# An antibody Fv against a helical surface of a short-chain dehydrogenase

The binder covered a mostly helical surface on a short-chain dehydrogenase from the Terrabacteria group. One helix supplied a run of acidic side chains interspersed with alanines and other nonpolar residues, and a neighboring helix added a small hydrophobic patch. All structures and binding outcomes described here were predicted from modeled interfaces, not measured.

Target, possibly one domain of the protein: MKIAIITGGSRGLGKNMAMAIAAKGQDVILTYHNKKAEADEVVALIEQHGQKAVALQLDTSDIKSFAAFGEAVKETLKHTWNRNDFDFLINNAGFGIHAPLTETTEEQFDQLVTLRTP

Starting Fv: VH: QVQLQESGPGLVKPSETLSLTCTVSGGSLSGALLSWIRQPPGKGLEWIGYILSTGFTSYNPSLKSRVTISVDTAKNQFSLNLNSVTAADTAVYYCARRPLSSSYRDYGRSDKVVWGQGTPVTVSS VL: DIVMTQSPLSLPVTPGEPASMSCRSSQSLLGSTGKSYLDWYLQKPGQSPQLLIYLASNRASGVSDRFSGSGSGTNFTLKISRVEAEDVGVYYCMQNRRLPLTFGPGTKVDIK

Predicted starting complex, target first:
């Protein structure tokens, strides 16, 4: 099962990309800043298509929170998918690529940097 | 106030294409699921499909080979085409707009699920 | 497909008295969000359906507090605390947990 991470996936273009990815049979991790209800609705729409989705909080203007976000992604991949990696990143929210991450998270983040973001 | 109005022919010959349009007034196509639902005479409701204003569609598998839903953002409309109709497609056809979660938040506005009044369609030779 | 069933199919009521009806789904409507994706609609005679309850228990904007929804997973109940003549019509439950979205057969509420 392929897993995509979509920053800013709870509204606008990010939501539409998350929906399209789920319709193609892929699972999704999406992020939201402060509006969990928006993110939960996108999770519900993705689940309607039979795919798994998880919403994680991320404030892209707060670089100090990026390490905690990396840990949350790692925990989510283990808990929901029993994996240590993911397949795609869509950096719709445009956060920086040199945010500090754990070694496992850094390996996954390095994979994301080699994929083009919109 | 958001209002929806179906329009299109009320009589369609078998094997032809049923074409209906839903005009949205007092609201935007964006931020909502834009749906078609039908109700055969004296029977319950059947979901046909929905579209997002970006063009993303989902269809009932029972109809997917014959159905197309589309948007026209310039006219604030979305439409239904159902190909190769039979008598079994005779029904009242409804359009509906369901706001997504950002419309439910308390920012001093409320946004509602709204259905059109419905348009009866008979398939008969 | 998730099959929705409703009971009773016909519900005669007396104005001023309470009424209750149930909806059951063939699969759980509980999402990973902890919410149950079940809506209730009323279709009054000659009208299009109108949303009463969403997410099993939340009243839609403008809906009288005489209506309440409850339940989770596969079993859901709609209650009217005090029936009024304007409550006559067919009550449908609908699941939006899995595509295709599906409706129950309806509970027809009539005055005795």
């Amino acid at each position: 099962m392929k897993i995509a991470i979509i920053t800013g996936g709870s509204r606008g273009l990010g939501k539409n990309m998350a929906m399209a990815i789920a319709a193609k049979g892929q699972d999704v991790i999406l992020t939201y800043h402060n509006k969990k209800a928006e993110a939960d609705e996108v999770v519900a729409l993705i689940e309607q298509h039979g795919q798994k989705a998880v919403a994680l909080q991320l404030d892209t203007s707060d670089i100090k929170s990026f390490a905690a976000f990396g840990e949350a992604v790692k925990e989510t991949l283990k808990h929901t998918w029993n994996r240590n990696d993911f397949d795609f990143l869509i950096n719709n929210a445009g956060f920086g690529i040199h945010a500090p991450l754990t070694e496992t998270t850094e390996e996954q983040f390095d994979q994301l940097v080699t994929l083009r973001t919109p | 106030q958001v209002q929806l109005q179906e329009s299109g022919p009320g009589l369609v010959k078998p094997s032809e294409t049923l074409s209906l349009t839903c005009t949205v007034s007092g609201g935007s196509l964006s931020g909502a699921l834009l749906s078609w639902i039908r109700q055969p005479p004296g029977k319950g409701l059947e979901w046909i499909g929905y579209i997002l204003s970006t063009g993303f569609t989902s269809y009932n598998p029972s109809l997917k080979s014959r159905v197309t839903i589309s948007v026209d953002t310039a006219k604030n409309q979305f439409s239904l085409n159902l190909n190769s109709v039979t008598a079994a497609d005779t029904a009242v056809y409804y359009c509906a707009r369901r706001p997504l979660s950002s419309s439910y938040r308390d920012y001093g506005r409320s946004d509602k699920v709204v259905w059109g009044q419905g348009t009866p369609v008979t398939v008969s030779s | 497909d998730i099959v929705m069933t409703q009971s009773p199919l016909s519900l005669p009521v007396t104005p001023g008295e309470p009424a209750s009806m149930s909806c059951r789904s063939s699969q759980s409507l509980l999402g990973s969000t902890g919410k149950s994706y079940l809506d209730w609609y009323l279709q009054k005679p000659g009208q299009s359906p109108q949303l009463l309850i969403y997410l099993a228990s939340n009243r839609a904007s403008g809906v009288s507090d005489r209506f309440s929804g409850s339940g989770s997973g596969t079993n859901f109940t709609l209650k009217i605390s005090r029936v009024e003549a304007e409550d006559v019509g067919v009550y449908y439950c609908m699941q939006n947990r899995r595509l295709p979205l599906t409706f129950g057969p309806g509970t027809k509420v009539d005055i005795k």

The prefixes H: and L: mark the binder's heavy and light chains, and unprefixed residues belong to the target. Numbering is sequential along each chain and follows no antibody scheme. Each trial mutated the best design so far, called the template, and was compared with it.

At the start, CDR-H3 lay against A37, E38 and E41, while the light chain followed the same helix from D40 to H49. H:L33 rested on L45, and H:F56 covered M19, A23 and H49.

## CDR-H3 and the light-chain loops

Trial 1 introduced H:L100Y/H:S101Y/L:R98Y. H:L100 had leaned on E41, H:S101 had hydrogen-bonded to E41 and the A37 backbone, and L:R98 had bonded to the E47 backbone. The variant's predicted engagement with the target faded. H:Y100 reached K15, E41 and L45, and H:R98 gained a salt bridge to E41. However, H:Y101 kept only the hydrogen bond made by its backbone, and L:Y98 merely grazed E47 and Q48. The added contacts apparently did not repay the lost side-chain hydrogen bonds.

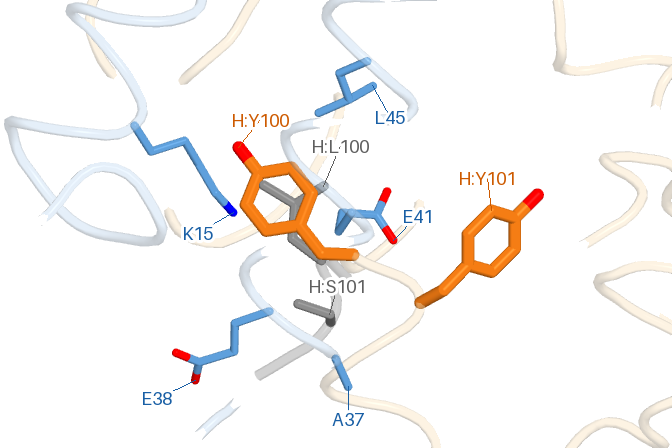
H:L100Y and H:S101Y near K15, A37, E38, E41 and L45, with old side chains in gray, new ones in orange and target residues in blue. Dashes in these pictures mark polar contacts in a single prediction; the text counts only contacts that most of the models share.

Trial 2 combined H:L100V/H:R105S/L:L101F. H:L100 had contacted E41, H:R105 had no stable partner on the target, and L:L101 had brushed Q48. The variant showed greatly reduced predicted binding. It could not be placed reliably on the target, so no new contacts could be read. The β-branched valine may have altered CDR-H3, or the phenylalanine may have crowded CDR-L3.

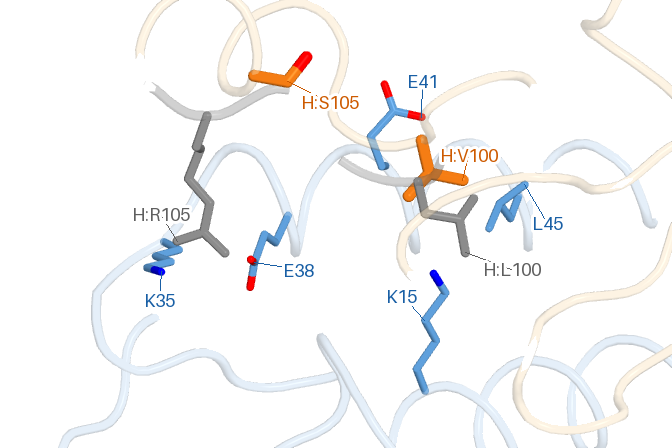
H:L100V and H:R105S with target residues K15, K35, E38, E41 and L45.

Trial 3, H:R105P/L:R98Y, replaced a heavy-chain arginine with no lasting target contact and the light-chain arginine that bonded to the E47 backbone. The variant was predicted to be strongly affinity-lowering, and no dependable binding geometry emerged. Proline restricts the backbone and could have reshaped CDR-H3, while the tyrosine may have given up the E47 bond, as it had in trial 1.

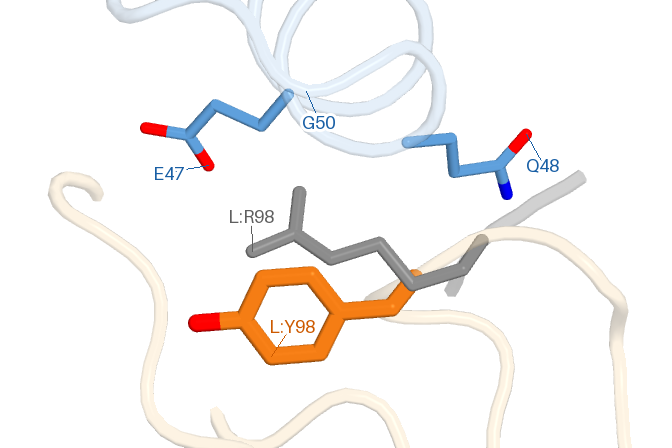
L:R98Y beside E47, Q48 and G50.

Trial 4 made H:S58K/H:L100I/L:T33R. H:S58 had lightly touched H49, H:L100 had met E41, and L:T33 had rested against D40 and V43. The computed binding verdict was strongly unfavorable, and the Fv's position was uncertain. An arginine near D40 might have seemed complementary, but long side chains may have fitted poorly where short ones had been. Position H:100 had also again received a β-branched residue.

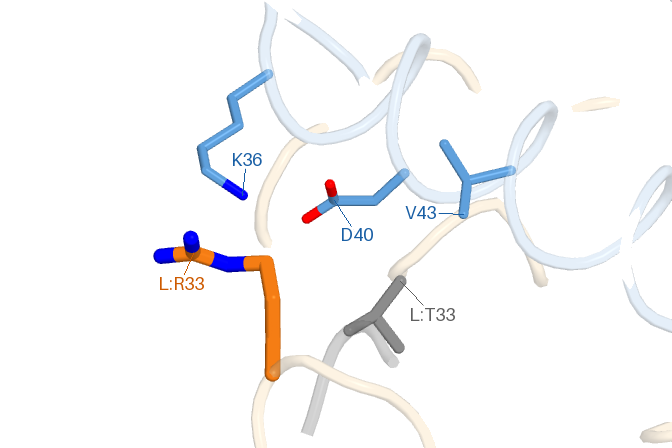
L:T33R near K36, D40 and V43, with the variant superimposed on the template's pose.

## CDR-H2 and the end of the acidic helix

Trial 5 paired H:S58R/H:R105H, changing the serine at the margin of H49 and an arginine without steady target contact. The variant's modeled engagement fell sharply. With no trustworthy complex, contacts could not explain the loss, although it echoed the result for the lysine at H:58.

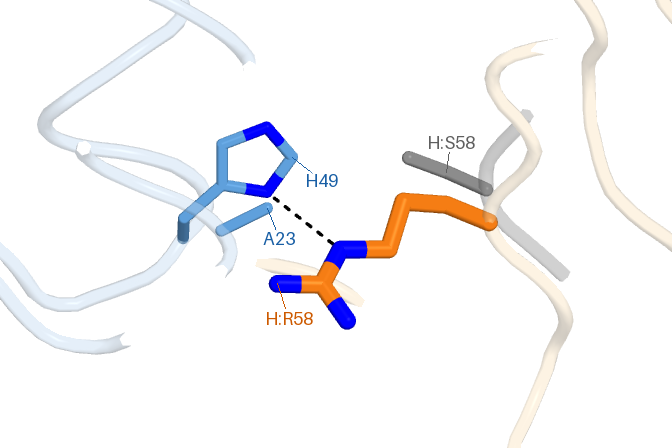
H:S58R with A23 and H49.

Trial 6 introduced H:Y50Q/H:S58E. H:Y50 had skimmed M19, L45, Q48 and H49, and H:S58 had just reached H49. The variant showed much weaker predicted binding and had no well-defined placement. Variants with either charge at H:58 had now fared badly, which suggested a preference for a small neutral residue, though each carried other mutations. Losing the tyrosine ring may also have removed support for neighboring loops.

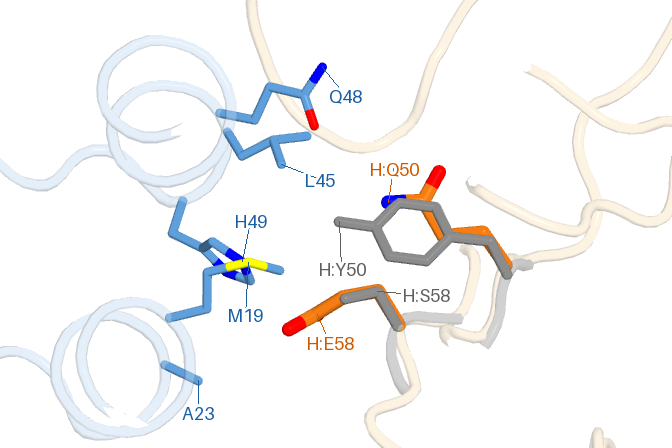
H:Y50Q and H:S58E with M19, A23, L45, Q48 and H49.

## The acidic patch and its flanks

Trial 7 made the conservative pair H:L100I/L:L101I, at leucines that had lain against E41 and, marginally, Q48. The variant was predicted to be strongly affinity-lowering, with no reliable model of the complex. Isoleucine matches leucine in size but branches closer to the backbone, so shape probably mattered at one or both sites. Every variant with a β-branched residue at H:100 had suffered a large predicted loss.

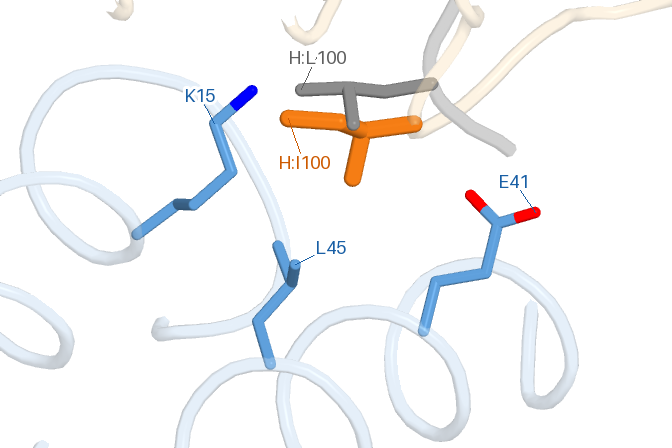
H:L100I near K15, E41 and L45.

Trial 8 combined H:S101R/L:T33H/L:R97T. H:S101 had hydrogen-bonded to A37 and E41, L:T33 had contacted D40 and V43, and L:R97 had formed a salt bridge with E47. The modeled binding verdict was again strongly unfavorable, and the interface could not be resolved. Threonine could not have preserved the salt bridge, and arginine may have been too large for the serine's site, so both ends of the helix may have lost their hold on the Fv.

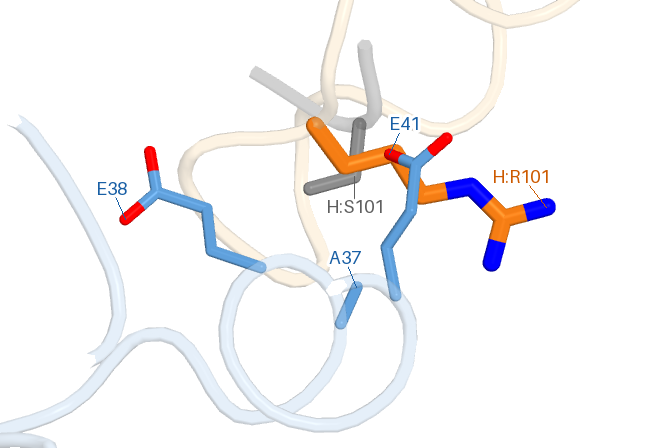
H:S101R near A37, E38 and E41, with the variant overlaid on the template's pose.

Trial 9 introduced H:L100D/L:Y37L, where the leucine had contacted E41 and the tyrosine had covered A44. The variant's predicted engagement remained about steady, and the template was retained. H:D100 formed a salt bridge with K15 but sat close to the like charges of E38 and E41, effects that may have canceled. L:L37 still covered A44, while H:F56 lost contact with H49. A hydrophobic side chain thus seemed dispensable at H:100, at least in this pairing.

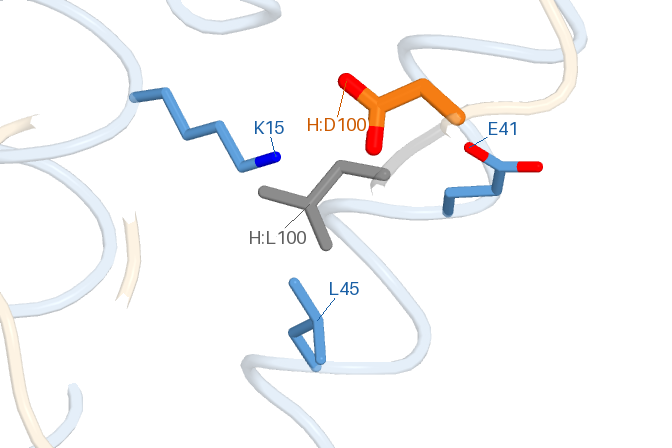
H:L100D with K15, E41 and L45.

Trial 10 made H:Y104R/H:S110R at CDR-H3 positions that had lacked consistent target contacts. The variant showed improved predicted binding and became the template. H:R110 lay against E41 and formed a salt bridge with it, whereas H:R104 found no stable partner. H:R98 also paired with E41 and H:Y50 hydrogen-bonded to H49, although H:S101 lost its side-chain bond to E41. Better charge complementarity around E41 was the likeliest explanation, but neither mutation was tested alone.

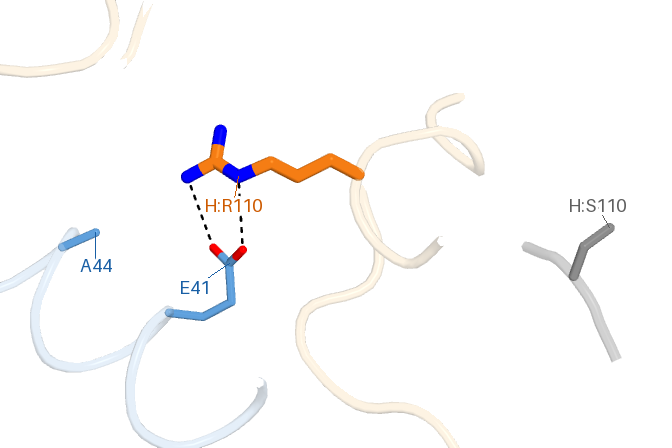
H:S110R near E41 and A44, with the earlier binder superimposed on the variant's pose.

Trial 11 added H:T54S/H:R105N/L:T33I to this template. H:T54 had touched and hydrogen-bonded to N16, H:R105 had remained without a partner, and L:T33 had rested on D40. The variant was predicted to be affinity-enhancing, and all three mutations were carried forward. H:S54 only grazed N16, H:N105 brushed A37, and L:I33 kept the D40 contact. The clearest gain came at the unmutated H:Y107, which settled against A37 and D40 and hydrogen-bonded to D40. The benefit may therefore have been indirect, through a shift in CDR-H3, and could not be assigned to one mutation.

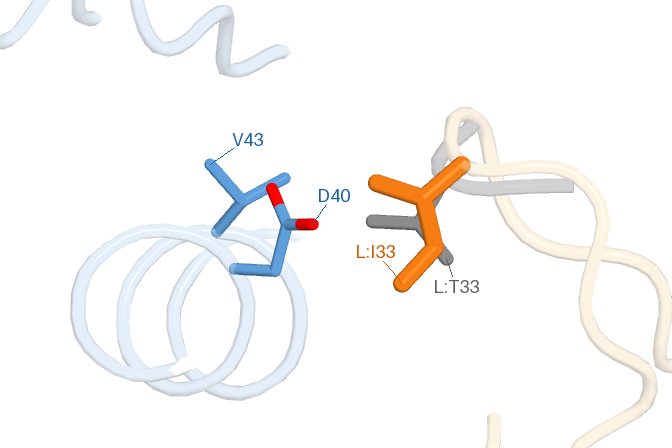
L:T33I beside D40 and V43.

## The CDR-H3 contact at A37 and E41

Trial 12 introduced H:S101A/H:N105R/H:K112I. H:S101 had nestled against A37 and E41, with its backbone bonded to E41. H:N105 had lightly met A37, and H:K112 had no regular target contact. The computed binding verdict was unfavorable. H:A101 preserved the serine's contacts, and neither H:R105 nor H:I112 steadily engaged the target. The contacts explained little of the loss, which may have arisen within the loop.

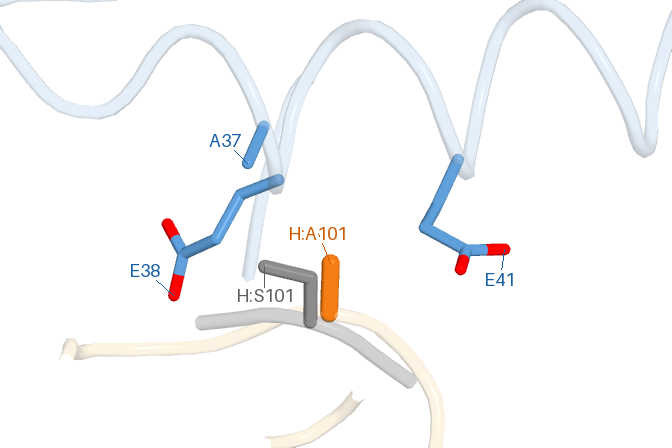
H:S101A with A37, E38 and E41.

Trial 13 combined H:S101W/H:Y107M/L:R97K. The serine had contacted A37 and E41, the tyrosine had covered A37 and bonded to D40, and the arginine had paired with E47. The variant's modeled engagement weakened. H:W101 lay against E38 instead, H:M107 kept A37 but lost D40, and L:K97 only skimmed E47 and Q48, although L:R98 gained contact with G50. Losing polar bonds to D40, E41 and E47 probably accounted for the decline. Lysine conserved the charge here without reproducing arginine's salt bridge.

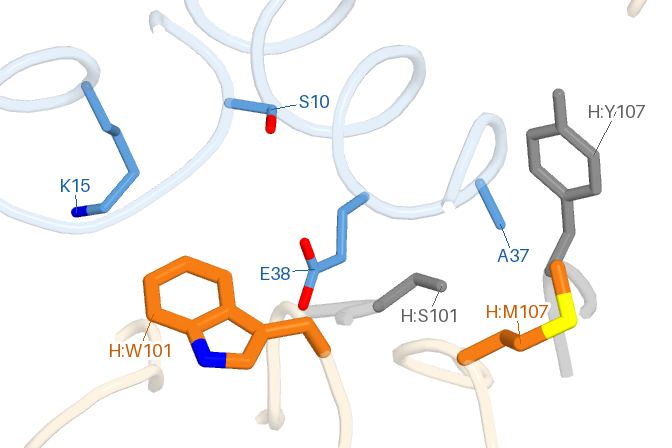
H:Y107M and H:S101W with S10, K15, A37 and E38, with the template overlaid on the variant's pose.

Trial 14 made H:S101A/H:K112I, changing the serine against A37 and E41 and the noncontacting lysine while leaving H:N105 intact. The variant showed reduced predicted binding. H:A101 still touched A37 and E41 but lacked the backbone hydrogen bond, and H:I112 made no lasting contact. This pair was therefore enough to cause a loss without the H:N105R of trial 12. The serine hydroxyl, the lysine or both may have helped to hold the loop's shape.

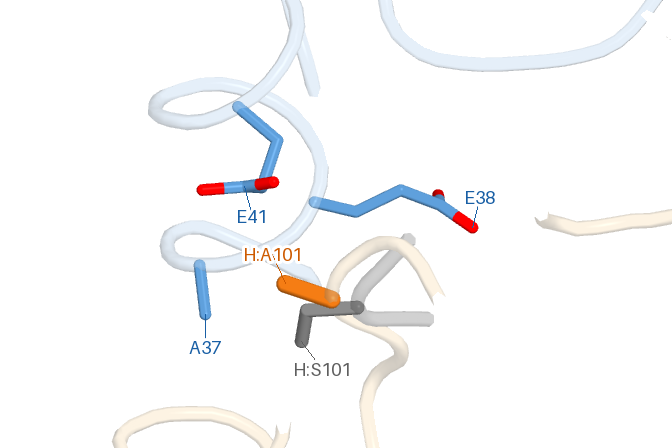
H:S101A beside target residues A37, E38 and E41.

## The rim at Q48 and H49

Trial 15 introduced H:Y50N/L:L99F. H:Y50 had hydrogen-bonded to H49, while L:L99 had lain against Q48 and H49 and shared a backbone-to-backbone bond with Q48. The variant was predicted to be affinity-lowering. L:F99 kept the leucine's contacts, but the shorter H:N50 no longer held the target. The lost H49 bond was the more evident cause, consistent with the removal of this tyrosine in trial 6, though a cost from the phenylalanine could not be excluded.

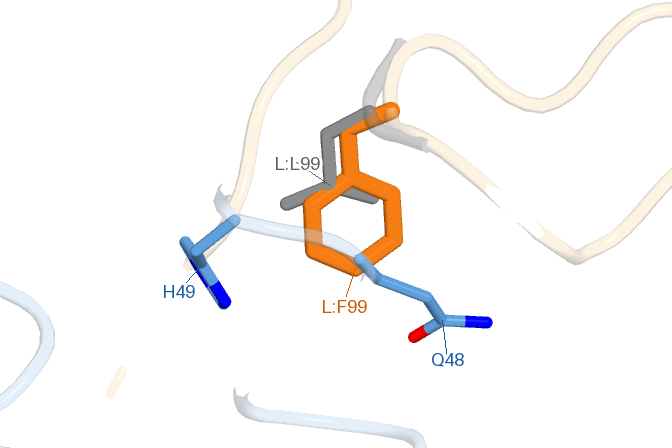
L:L99F with Q48 and H49.

## The interface as a whole

The best design came from trial 11 and carried H:T54S/H:Y104R/H:R105N/H:S110R/L:T33I. Its predicted binding was far better than that of the starting Fv, and its interface was modeled with confidence. In the final model, H:S103 made backbone-to-backbone hydrogen bonds with A37 and E38. H:R104, which had lacked a stable partner when introduced, made similar bonds with K36 and A37 and touched N34.

Final Fv: VH: QVQLQESGPGLVKPSETLSLTCTVSGGSLSGALLSWIRQPPGKGLEWIGYILSSGFTSYNPSLKSRVTISVDTAKNQFSLNLNSVTAADTAVYYCARRPLSSSRNDYGRRDKVVWGQGTPVTVSS VL: DIVMTQSPLSLPVTPGEPASMSCRSSQSLLGSIGKSYLDWYLQKPGQSPQLLIYLASNRASGVSDRFSGSGSGTNFTLKISRVEAEDVGVYYCMQNRRLPLTFGPGTKVDIK

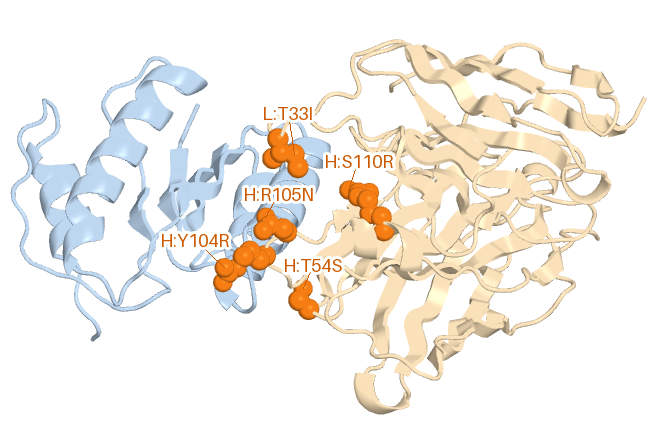
The whole final complex, with the target in pale blue, the binder in pale orange and side chains that differ from the start as orange spheres.

The predictions favored a binder that met the acidic helix with well-placed arginines and hydrogen-bond donors: H:R98 and H:R110 at E41, H:Y107 at D40, and L:S32, L:R97 and L:R98 at E47. Serine suited H:101, where CDR-H3 ran close to A37, and tyrosine suited H:50, where it reached H49. The backbones of L:N96 and L:L99 held Q48. Nonpolar contacts completed the interface, with H:L33 and H:L100 on L45, H:F56 on M19 and A23, and L:Y37 on A44.

The predictions disfavored variants with β-branched residues at H:100, bulky residues at H:101, long charged residues at H:58, shorter side chains at H:50, or replacements for the CDR-L3 arginines. Because every trial changed several residues, these preferences remained inferences from combinations.